Side-chain replacements in a minibinder against a Turicibacter LysM protein

The target is the peptidoglycan-binding protein LysM from Turicibacter, or possibly one domain of it.

Target sequence: MESKTFATTTYLIQSDDTIRTIASKFQTTPQQLIKLNGNKPLIIQTKHQIKVPLPSNSKLHVVTEGECIRDLLIRFKLSPDELISLNQNLFLQPGQLITIER

Starting binder sequence: SPIKNMSIEEVVAALEELINAAEDAADGEEEKKKALKKLLDFLLDLSVSQLASLKKENKDLRERLIEILEKFPDDEDAYFLIKLLQNQ

A model of the two together, with the target as the first chain:
Amino acid sequence: MESKTFATTTYLIQSDDTIRTIASKFQTTPQQLIKLNGNKPLIIQTKHQIKVPLPSNSKLHVVTEGECIRDLLIRFKLSPDELISLNQNLFLQPGQLITIER
Amino acid sequence: SPIKNMSIEEVVAALEELINAAEDAADGEEEKKKALKKLLDFLLDLSVSQLASLKKENKDLRERLIEILEKFPDDEDAYFLIKLLQNQ
């Protein structure tokens, strides 16, 4: 029915990230990441933010500044315990990638 | 939620009042549960950015929150919030 839909979101780069590992996390390519971020070489440094694709049906979610814990739990139909079990060392910082489904 | 629009200074002031109420609650379990409920509801309605700012800029308050929440070991929301507040 629907064609595939891409949303973009802002991801907070982690210390172990490379352009290739980020591309893998978001099921995309380094070339697509460069394209989404202005077609310029990406600076992959901890605590920098970049635009990433995130399909609406993903098992993953990138936390946004304007949502709260209650929004996340309601939207993804998760209990607090389920959210903890899906995510080791949960931080809930803006731009953090979290798992919302097994 | 209007809580998401509060400045960090307003959030800190509200949390101090909520923590004081939870600490001052009488020995009755119902009074403590009511105070805890208000604290938990406020914390769950903070935006992610407000919570991140609180953790970074208000370390003494973060520790007070953990201490009061630990007094409710069977509460699922309290447990969740403790884990979240401990992670830096």
């Amino acid at each position: 029915m629907e064609s595939k839909t891409f949303a973009t979101t802002t991801y907070l780069i982690q210390s172990d990230d490379t352009i290739r590992t980020i591309a893998s996390k978001f099921q995309t390519t380094p070339q697509q990441l460069i394209k989404l971020n202005g077609n310029k070489p990406l600076i992959i440094q901890t605590k920098h933010q970049i635009k990433v694709p995130l399909p609406s049906n993903s098992k993953l979610h990138v936390v946004t500044e304007g949502e709260c814990i209650r929004d996340l739990l309601i939207r993804f139909k998760l209990s607090p315990d389920e959210l903890i079990s899906l995510n080791q060392n949960l931080f809930l910082q803006p731009g953090q990638l979290i798992t919302i489904e097994r | 939620s209007p809580i998401k629009n509060m400045s960090i200074e307003e959030v800190v002031a509200a949390l101090e009042e909520l923590i004081n109420a939870a600490e001052d609650a009488a020995d009755g379990e119902e009074e403590k549960k009511k105070a805890l409920k208000k604290l938990l509801d406020f914390l769950l309605d903070l935006s992610v950015s407000q919570l991140a700012s609180l953790k970074k800029e208000n370390k003494d308050l973060r520790e007070r929150l953990i201490e009061i929440l630990e007094k409710f070991p069977d509460d699922e929301d309290a447990y969740f919030l403790i884990k979240l507040l401990q992670n830096q």

Every structure and effect described here comes from computational prediction, not from measurement.

Within the binder, the combined replacements S47N, F80E and L84S sharply decrease predicted affinity for the target. In the starting design, binder Phe80 and Leu84 lie a turn apart on helix 5 and together cover target Ile69, Pro80, Leu83, Ile84, Leu90, Phe91 and Leu92, while the binder's loop residue Ser47 only grazes the target. The mutant has no reliable bound structure. Charged and polar groups probably suit this hydrophobic patch poorly, though the three effects cannot be separated. The starting sequence remains the working design.

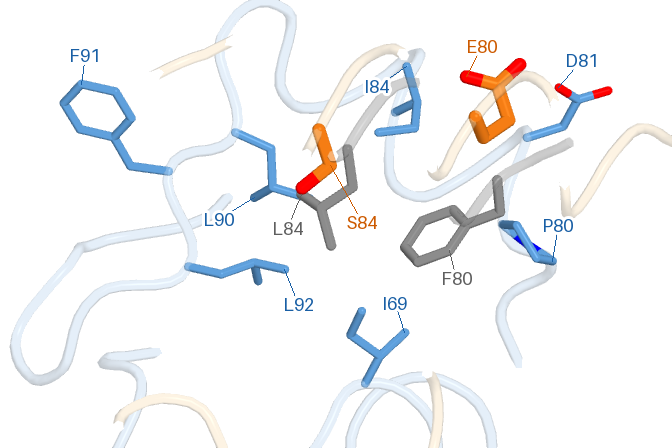
Binder replacements F80E and L84S near target Ile69, Ile84 and Leu92, with old side chains in gray, new ones in orange and target residues in blue. Each close-up shows one of several predicted models, with close polar atoms joined by dashes; the text counts only contacts that most of the models share.

A single change is made to the binder: L84F. The predicted outcome for binding is a steep decline. Binder Leu84 rests against target Ile69, Leu90, Phe91 and Leu92, but with phenylalanine there, no convincing complex emerges. Hydrophobicity alone is evidently not enough, and the larger, rigid ring may not fit the available space. Leucine stays.

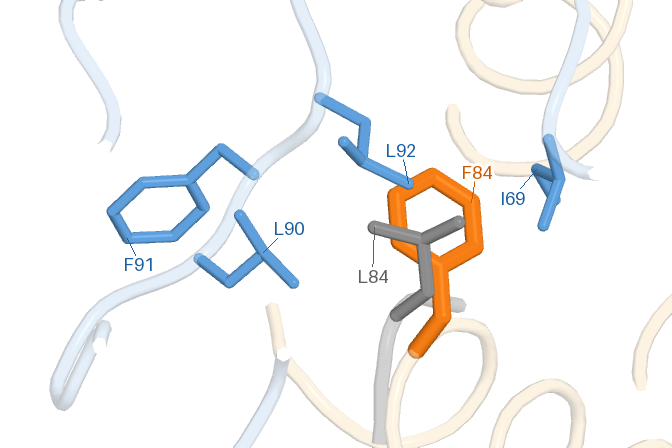
Binder L84F with target Ile69, Leu90, Phe91 and Leu92.

With L44V, predicted binding goes far down. Binder Leu44, on helix 2, lies against target Ile69 and Arg70 and forms backbone hydrogen bonds with both, whereas the mutant cannot be placed reliably. Valine is shorter and branches next to the backbone, so it may both lose reach and disturb the geometry of those bonds. The replacement is dropped.

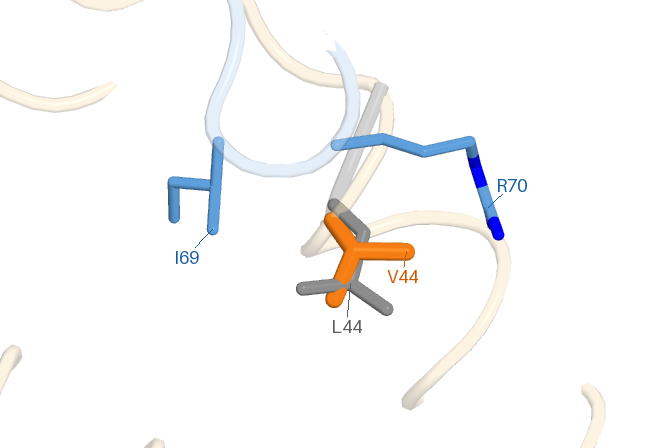
Binder L44V beside target Ile69 and Arg70.

Together, K4Q, L44K and F80W greatly decrease the binder's modelled affinity. Binder Lys4, in a loop, forms a salt bridge with target Asp71, hydrogen-bonds to the backbone of Gly66 and leans on Cys68. The mutant gives up that charge, puts another in place of the binder's hydrophobic Leu44 and enlarges the ring at position 80. Any of these could explain why its bound arrangement is uncertain, and none is kept.

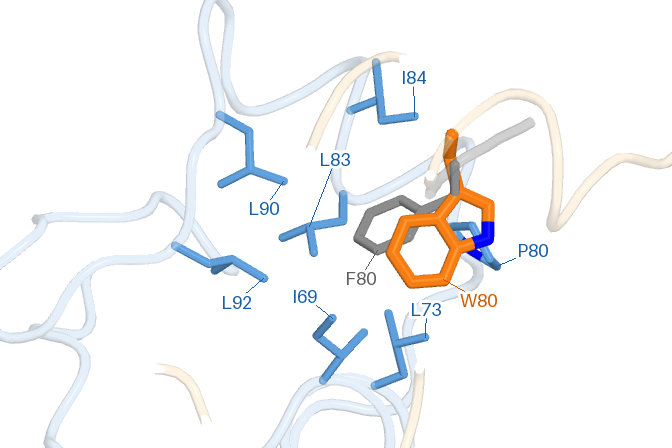
Binder F80W with target Ile69, Leu73, Pro80, Leu83 and Ile84.

The next mutant carries K55W, and the predicted outcome for binding is an improvement. Binder Lys55, on helix 3, only brushes target Phe91, and the tryptophan makes no consistent target contact, so direct interactions do not explain the gain. The interface shifts elsewhere: binder Ser47, Leu51 and Ala52 now meet target Gly66, Ile69 and Gln93, respectively. Meanwhile, binder Val48 loses its packing against target Glu67, as does binder Glu76 against target Pro80 and Asp81. The large indole may act indirectly, by changing how helix 3 sits. K55W joins the working design.

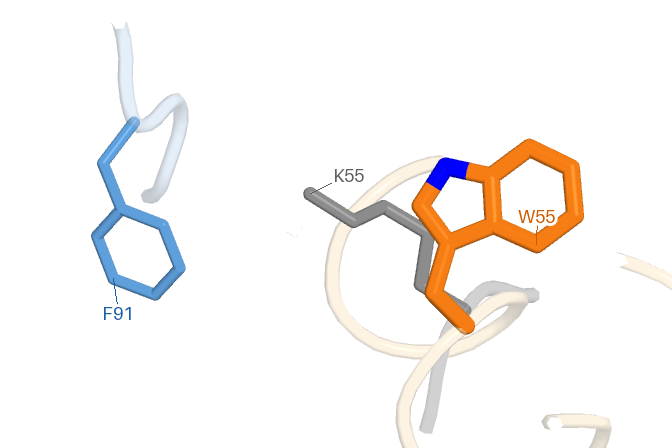
Binder K55W with target Phe91.

On this background, L84V sends predicted binding down. Binder Leu84 reaches target Ile69 and Leu92, whereas valine reaches only Leu92. Binder Leu51 also loses touch with target Ile69. Binder Glu76, Tyr79 and Phe80 gain contacts with target Asp81, Ile84 and Leu90, respectively, but these apparently do not make up for leaving Ile69 less covered. The working design keeps its leucine.

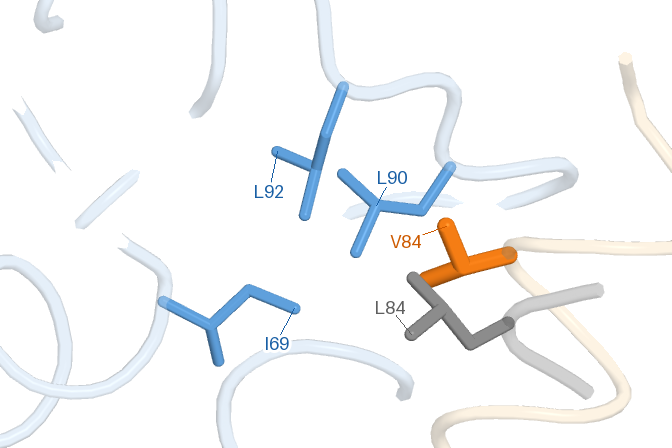
Binder L84V near target Ile69, Leu90 and Leu92.

Within the binder, the combination of D45W, L51H and F80Q strongly decreases computed affinity. In the working design, binder Asp45 forms a salt bridge with target Arg70, binder Leu51 touches target Ile69, and binder Phe80 sits on target Pro80 and Ile84. No dependable complex is found for the mutant. Losing a charge pair while making two hydrophobic contacts more polar is a plausible cause, although the share of each replacement is unknown. All three are discarded.

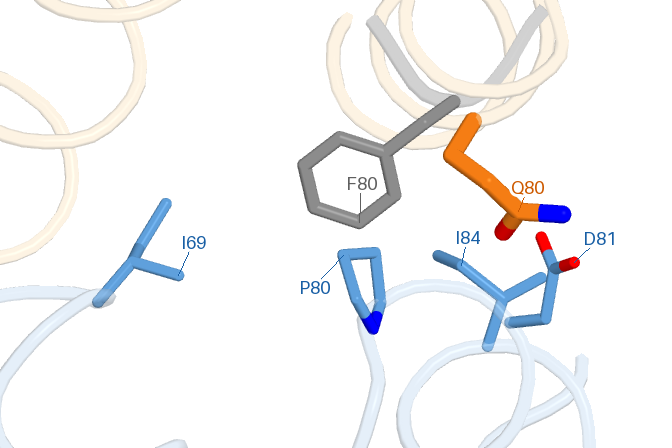
Binder F80Q, overlaid on the working design's complex, with target Ile69, Pro80, Asp81 and Ile84.

Three changes are made to the binder: V48S, K83Y and N87D. The expected outcome for binding is a large decline. Binder Val48, on helix 3, nestles among target Val63, Leu92, Gln93 and Pro94. Serine keeps the last two contacts and a backbone hydrogen bond with target Glu67, but trades Val63 and Leu92 for hydrogen bonds to the backbone of target Thr64 and Glu65.

On helix 5, binder Tyr83 retains the lysine's contact with target Ile84, adds Leu90 and hydrogen-bonds to the backbone of the target's Asn87 and Gln88. Binder position 87 loses its contact with target Asn89, and binder Ala52 loses target Gln93. New hydrogen bonds must displace bonds to water, so they may not repay lost hydrophobic packing. No single replacement can be blamed, and none is carried forward.

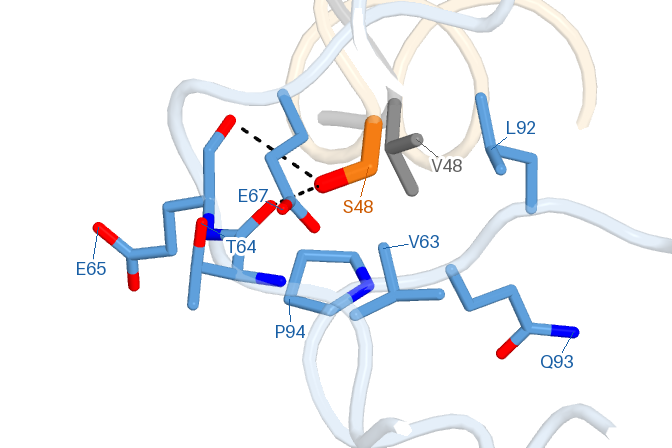
Binder V48S among target Val63, Thr64, Glu65, Leu92, Gln93 and Pro94.

With K37E, L44A and L46P, modelled binding falls steeply. Binder Lys37 has no lasting target contact, and binder Leu46, in the loop after helix 2, only skims target Glu67, Cys68 and Ile69. The mutant's position on the target is unresolved. Alanine removes most of the side chain that meets target Ile69 and Arg70, and proline may distort the hydrogen-bonded backbone nearby, though these effects are not isolated. The working design is unchanged.

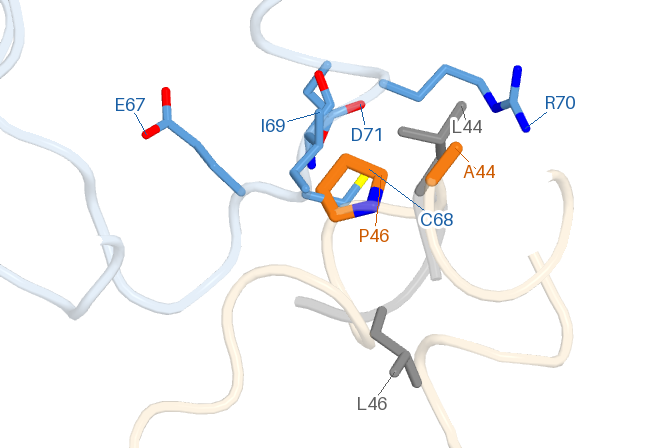
Binder L44A and L46P, overlaid on the working design's complex, beside target Glu67 through Asp71.

The A52Q replacement leaves the binder's predicted affinity essentially unaltered. On helix 3, binder Ala52 touches target Gln93, and glutamine hydrogen-bonds to that residue instead. Binder Ser49 also gains a hydrogen bond to the backbone of target Glu65. The cost of desolvating and ordering a flexible side chain may cancel these gains. Alanine is retained.

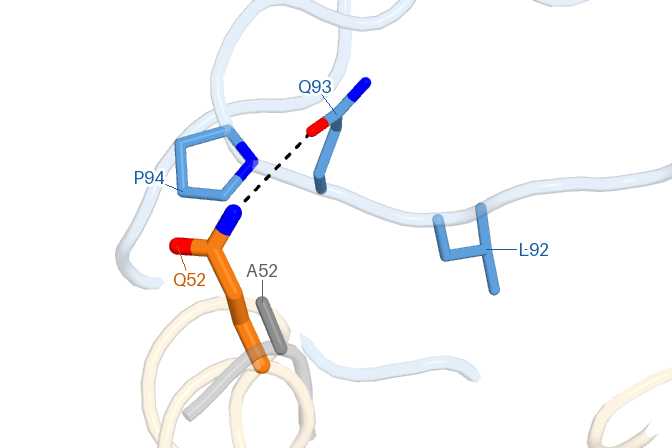
Binder A52Q near target Leu92, Gln93 and Pro94.

The binder next receives L46Y, and the computed outcome for binding is a severe decline. Binder Leu46 makes only glancing contact with the target, so lost contacts hardly explain why the mutant lacks a well-defined complex. The leucine may instead support the loop between binder Leu44 and Val48, both of which bond to the target's backbone, and a bulky tyrosine could reshape it. Leu46 stays.

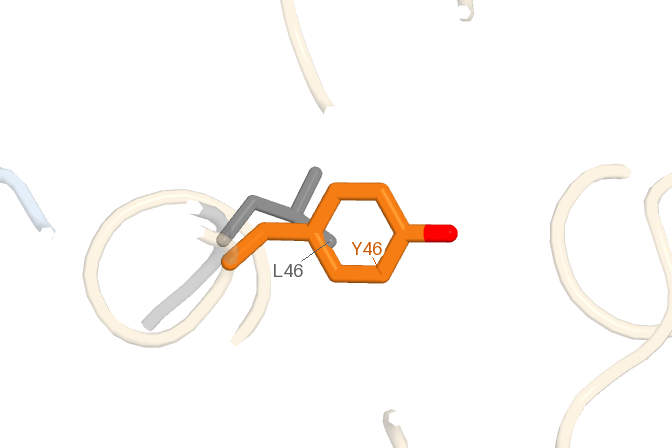
Binder L46Y, with no target residue close enough to be drawn.

For N87A, predicted binding stays about where it is. Binder Asn87, near the end of helix 5, lies against target Asn89. Alanine preserves that contact and adds target Leu90, while binder Gln88 gains a hydrogen bond to the backbone of target Leu92. The asparagine's amide therefore seems dispensable, but removing it offers no clear advantage, and the working design stands.

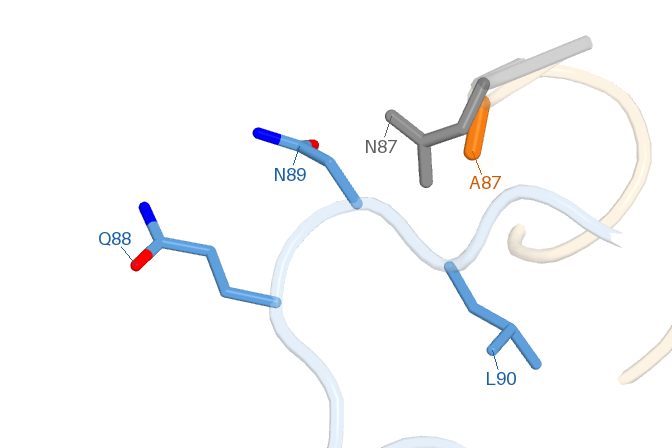
Binder N87A with target Gln88, Asn89 and Leu90.

Within the binder, F80Y greatly decreases expected affinity. Binder Phe80 presses on target Pro80 and Ile84, and adding just a hydroxyl leaves no trustworthy bound structure. That group lengthens the side chain and needs a hydrogen-bond partner, so crowding or burial of a polar atom could be responsible. Either fits the earlier mutants containing glutamate, tryptophan or glutamine here. Tyrosine is not adopted.

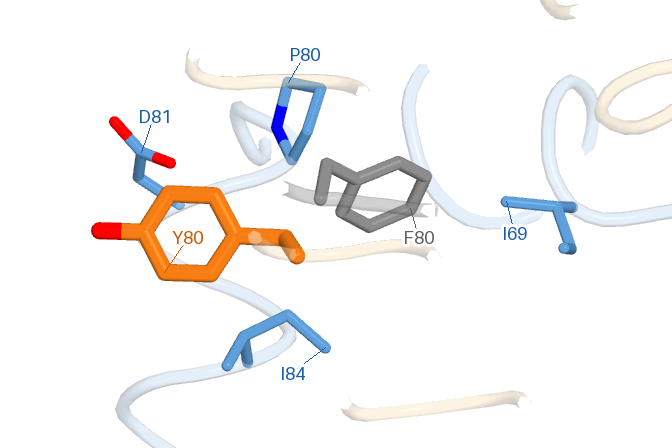
Binder F80Y, overlaid on the working design's complex, with target Ile69, Pro80, Asp81 and Ile84.

Another change is made to the binder: N87P. The predicted outcome for binding is a decline. Proline touches target Phe91 in place of Asn89, which binder Gln88 now contacts instead. Since alanine is tolerated here, the likelier cause is proline's constrained ring and missing backbone amide hydrogen, which can unsettle the last turn of a helix. Asparagine remains.

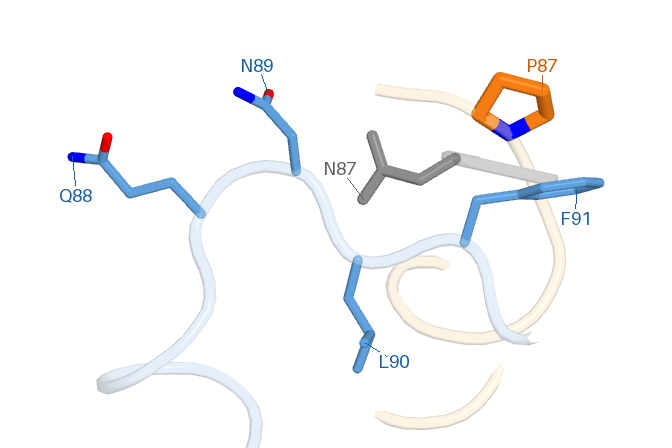
Binder N87P near target Gln88, Asn89, Leu90 and Phe91.

With D41N, K83G and N87L, computed binding drops sharply. In the working design, binder Asp41 forms a salt bridge with target Arg70, while binder Lys83 and Asn87 rest on target Ile84 and Asn89, respectively. The mutant's contacts cannot be assigned with confidence. Neutralizing the aspartate and putting a flexible glycine into helix 5 are both plausible liabilities, but neither is tested alone. The mutant is set aside.

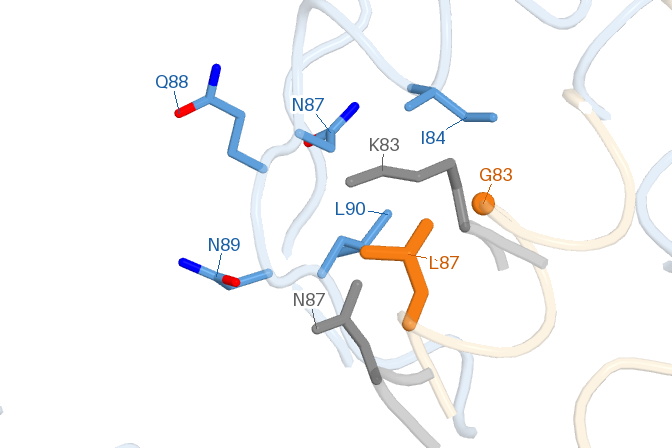
Binder N87L and K83G with the target's Ile84, Asn87, Gln88, Asn89 and Leu90.

Together, F80L, L81M and L84V increase the binder's predicted affinity. Binder Leu80 keeps the phenylalanine's contacts with target Pro80 and Ile84 and adds Leu73 and Leu83. Binder Met81 reaches target Ile69, where Leu81 had no stable contact, and binder Val84 touches both Ile69 and Leu92. Elsewhere, binder Glu76 regains target Pro80 and Asp81, and binder Val48 exchanges packing against target Leu92 for Glu67. Binder Leu51 and Ala52 lose target Ile69 and Gln93, respectively.

L84V alone is unfavorable, so its neighbors evidently matter. Smaller side chains at binder positions 80 and 84 may let helix 5 settle differently while the flexible methionine helps cover target Ile69. The credit belongs to the group, and all three enter the working design.

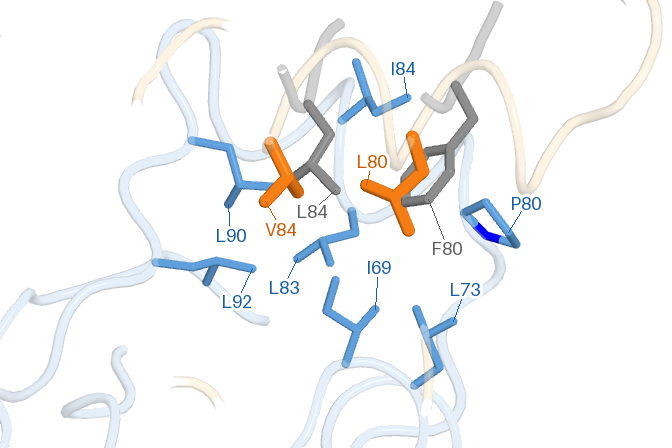
Binder F80L and L84V with target Ile69, Leu73, Pro80, Leu83, Ile84 and Leu92.

The best design overall carries K55W, F80L, L81M and L84V. It is predicted to bind far better than the starting design, and its interface is modelled with confidence.

Final binder sequence: SPIKNMSIEEVVAALEELINAAEDAADGEEEKKKALKKLLDFLLDLSVSQLASLWKENKDLRERLIEILEKFPDDEDAYLMIKVLQNQ

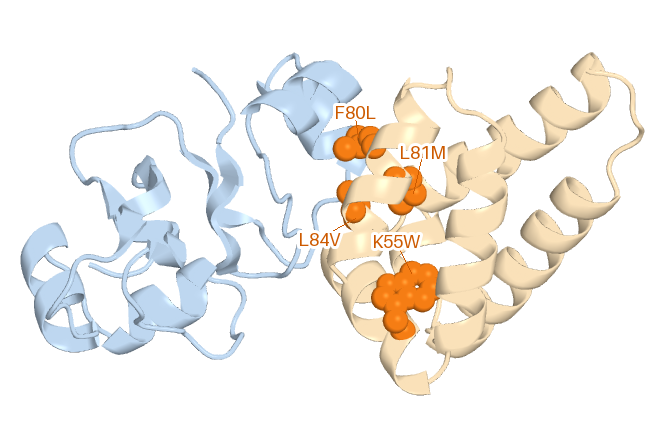
The whole final complex, with the target in pale blue, the binder in pale orange and side chains that differ from the start as orange spheres.

The predictions favor a binder that covers target Ile69, Leu73, Pro80, Leu83, Ile84 and Leu92 with moderately sized hydrophobic side chains. Binder Leu80, Met81 and Val84 do this best as a set. Tyrosine at 80 and phenylalanine at 84 are strongly disfavored, as is every tested combination with a polar residue at either site.

Along target Glu65 to Asp71, the favored designs keep binder Leu44 and Val48, which combine nonpolar packing with backbone hydrogen bonds, and Leu46 between them. Valine at 44 and tyrosine at 46 are best avoided. These designs also retain complementary charges, with binder Asp41 and Asp45 facing target Arg70 and binder Lys4 facing target Asp71, although none of these pairs is tested alone. Tryptophan is preferred over lysine at binder position 55, apparently for indirect reasons. The predictions tolerate glutamine at binder position 52 and alanine at 87, but favor keeping proline out of that last helical turn.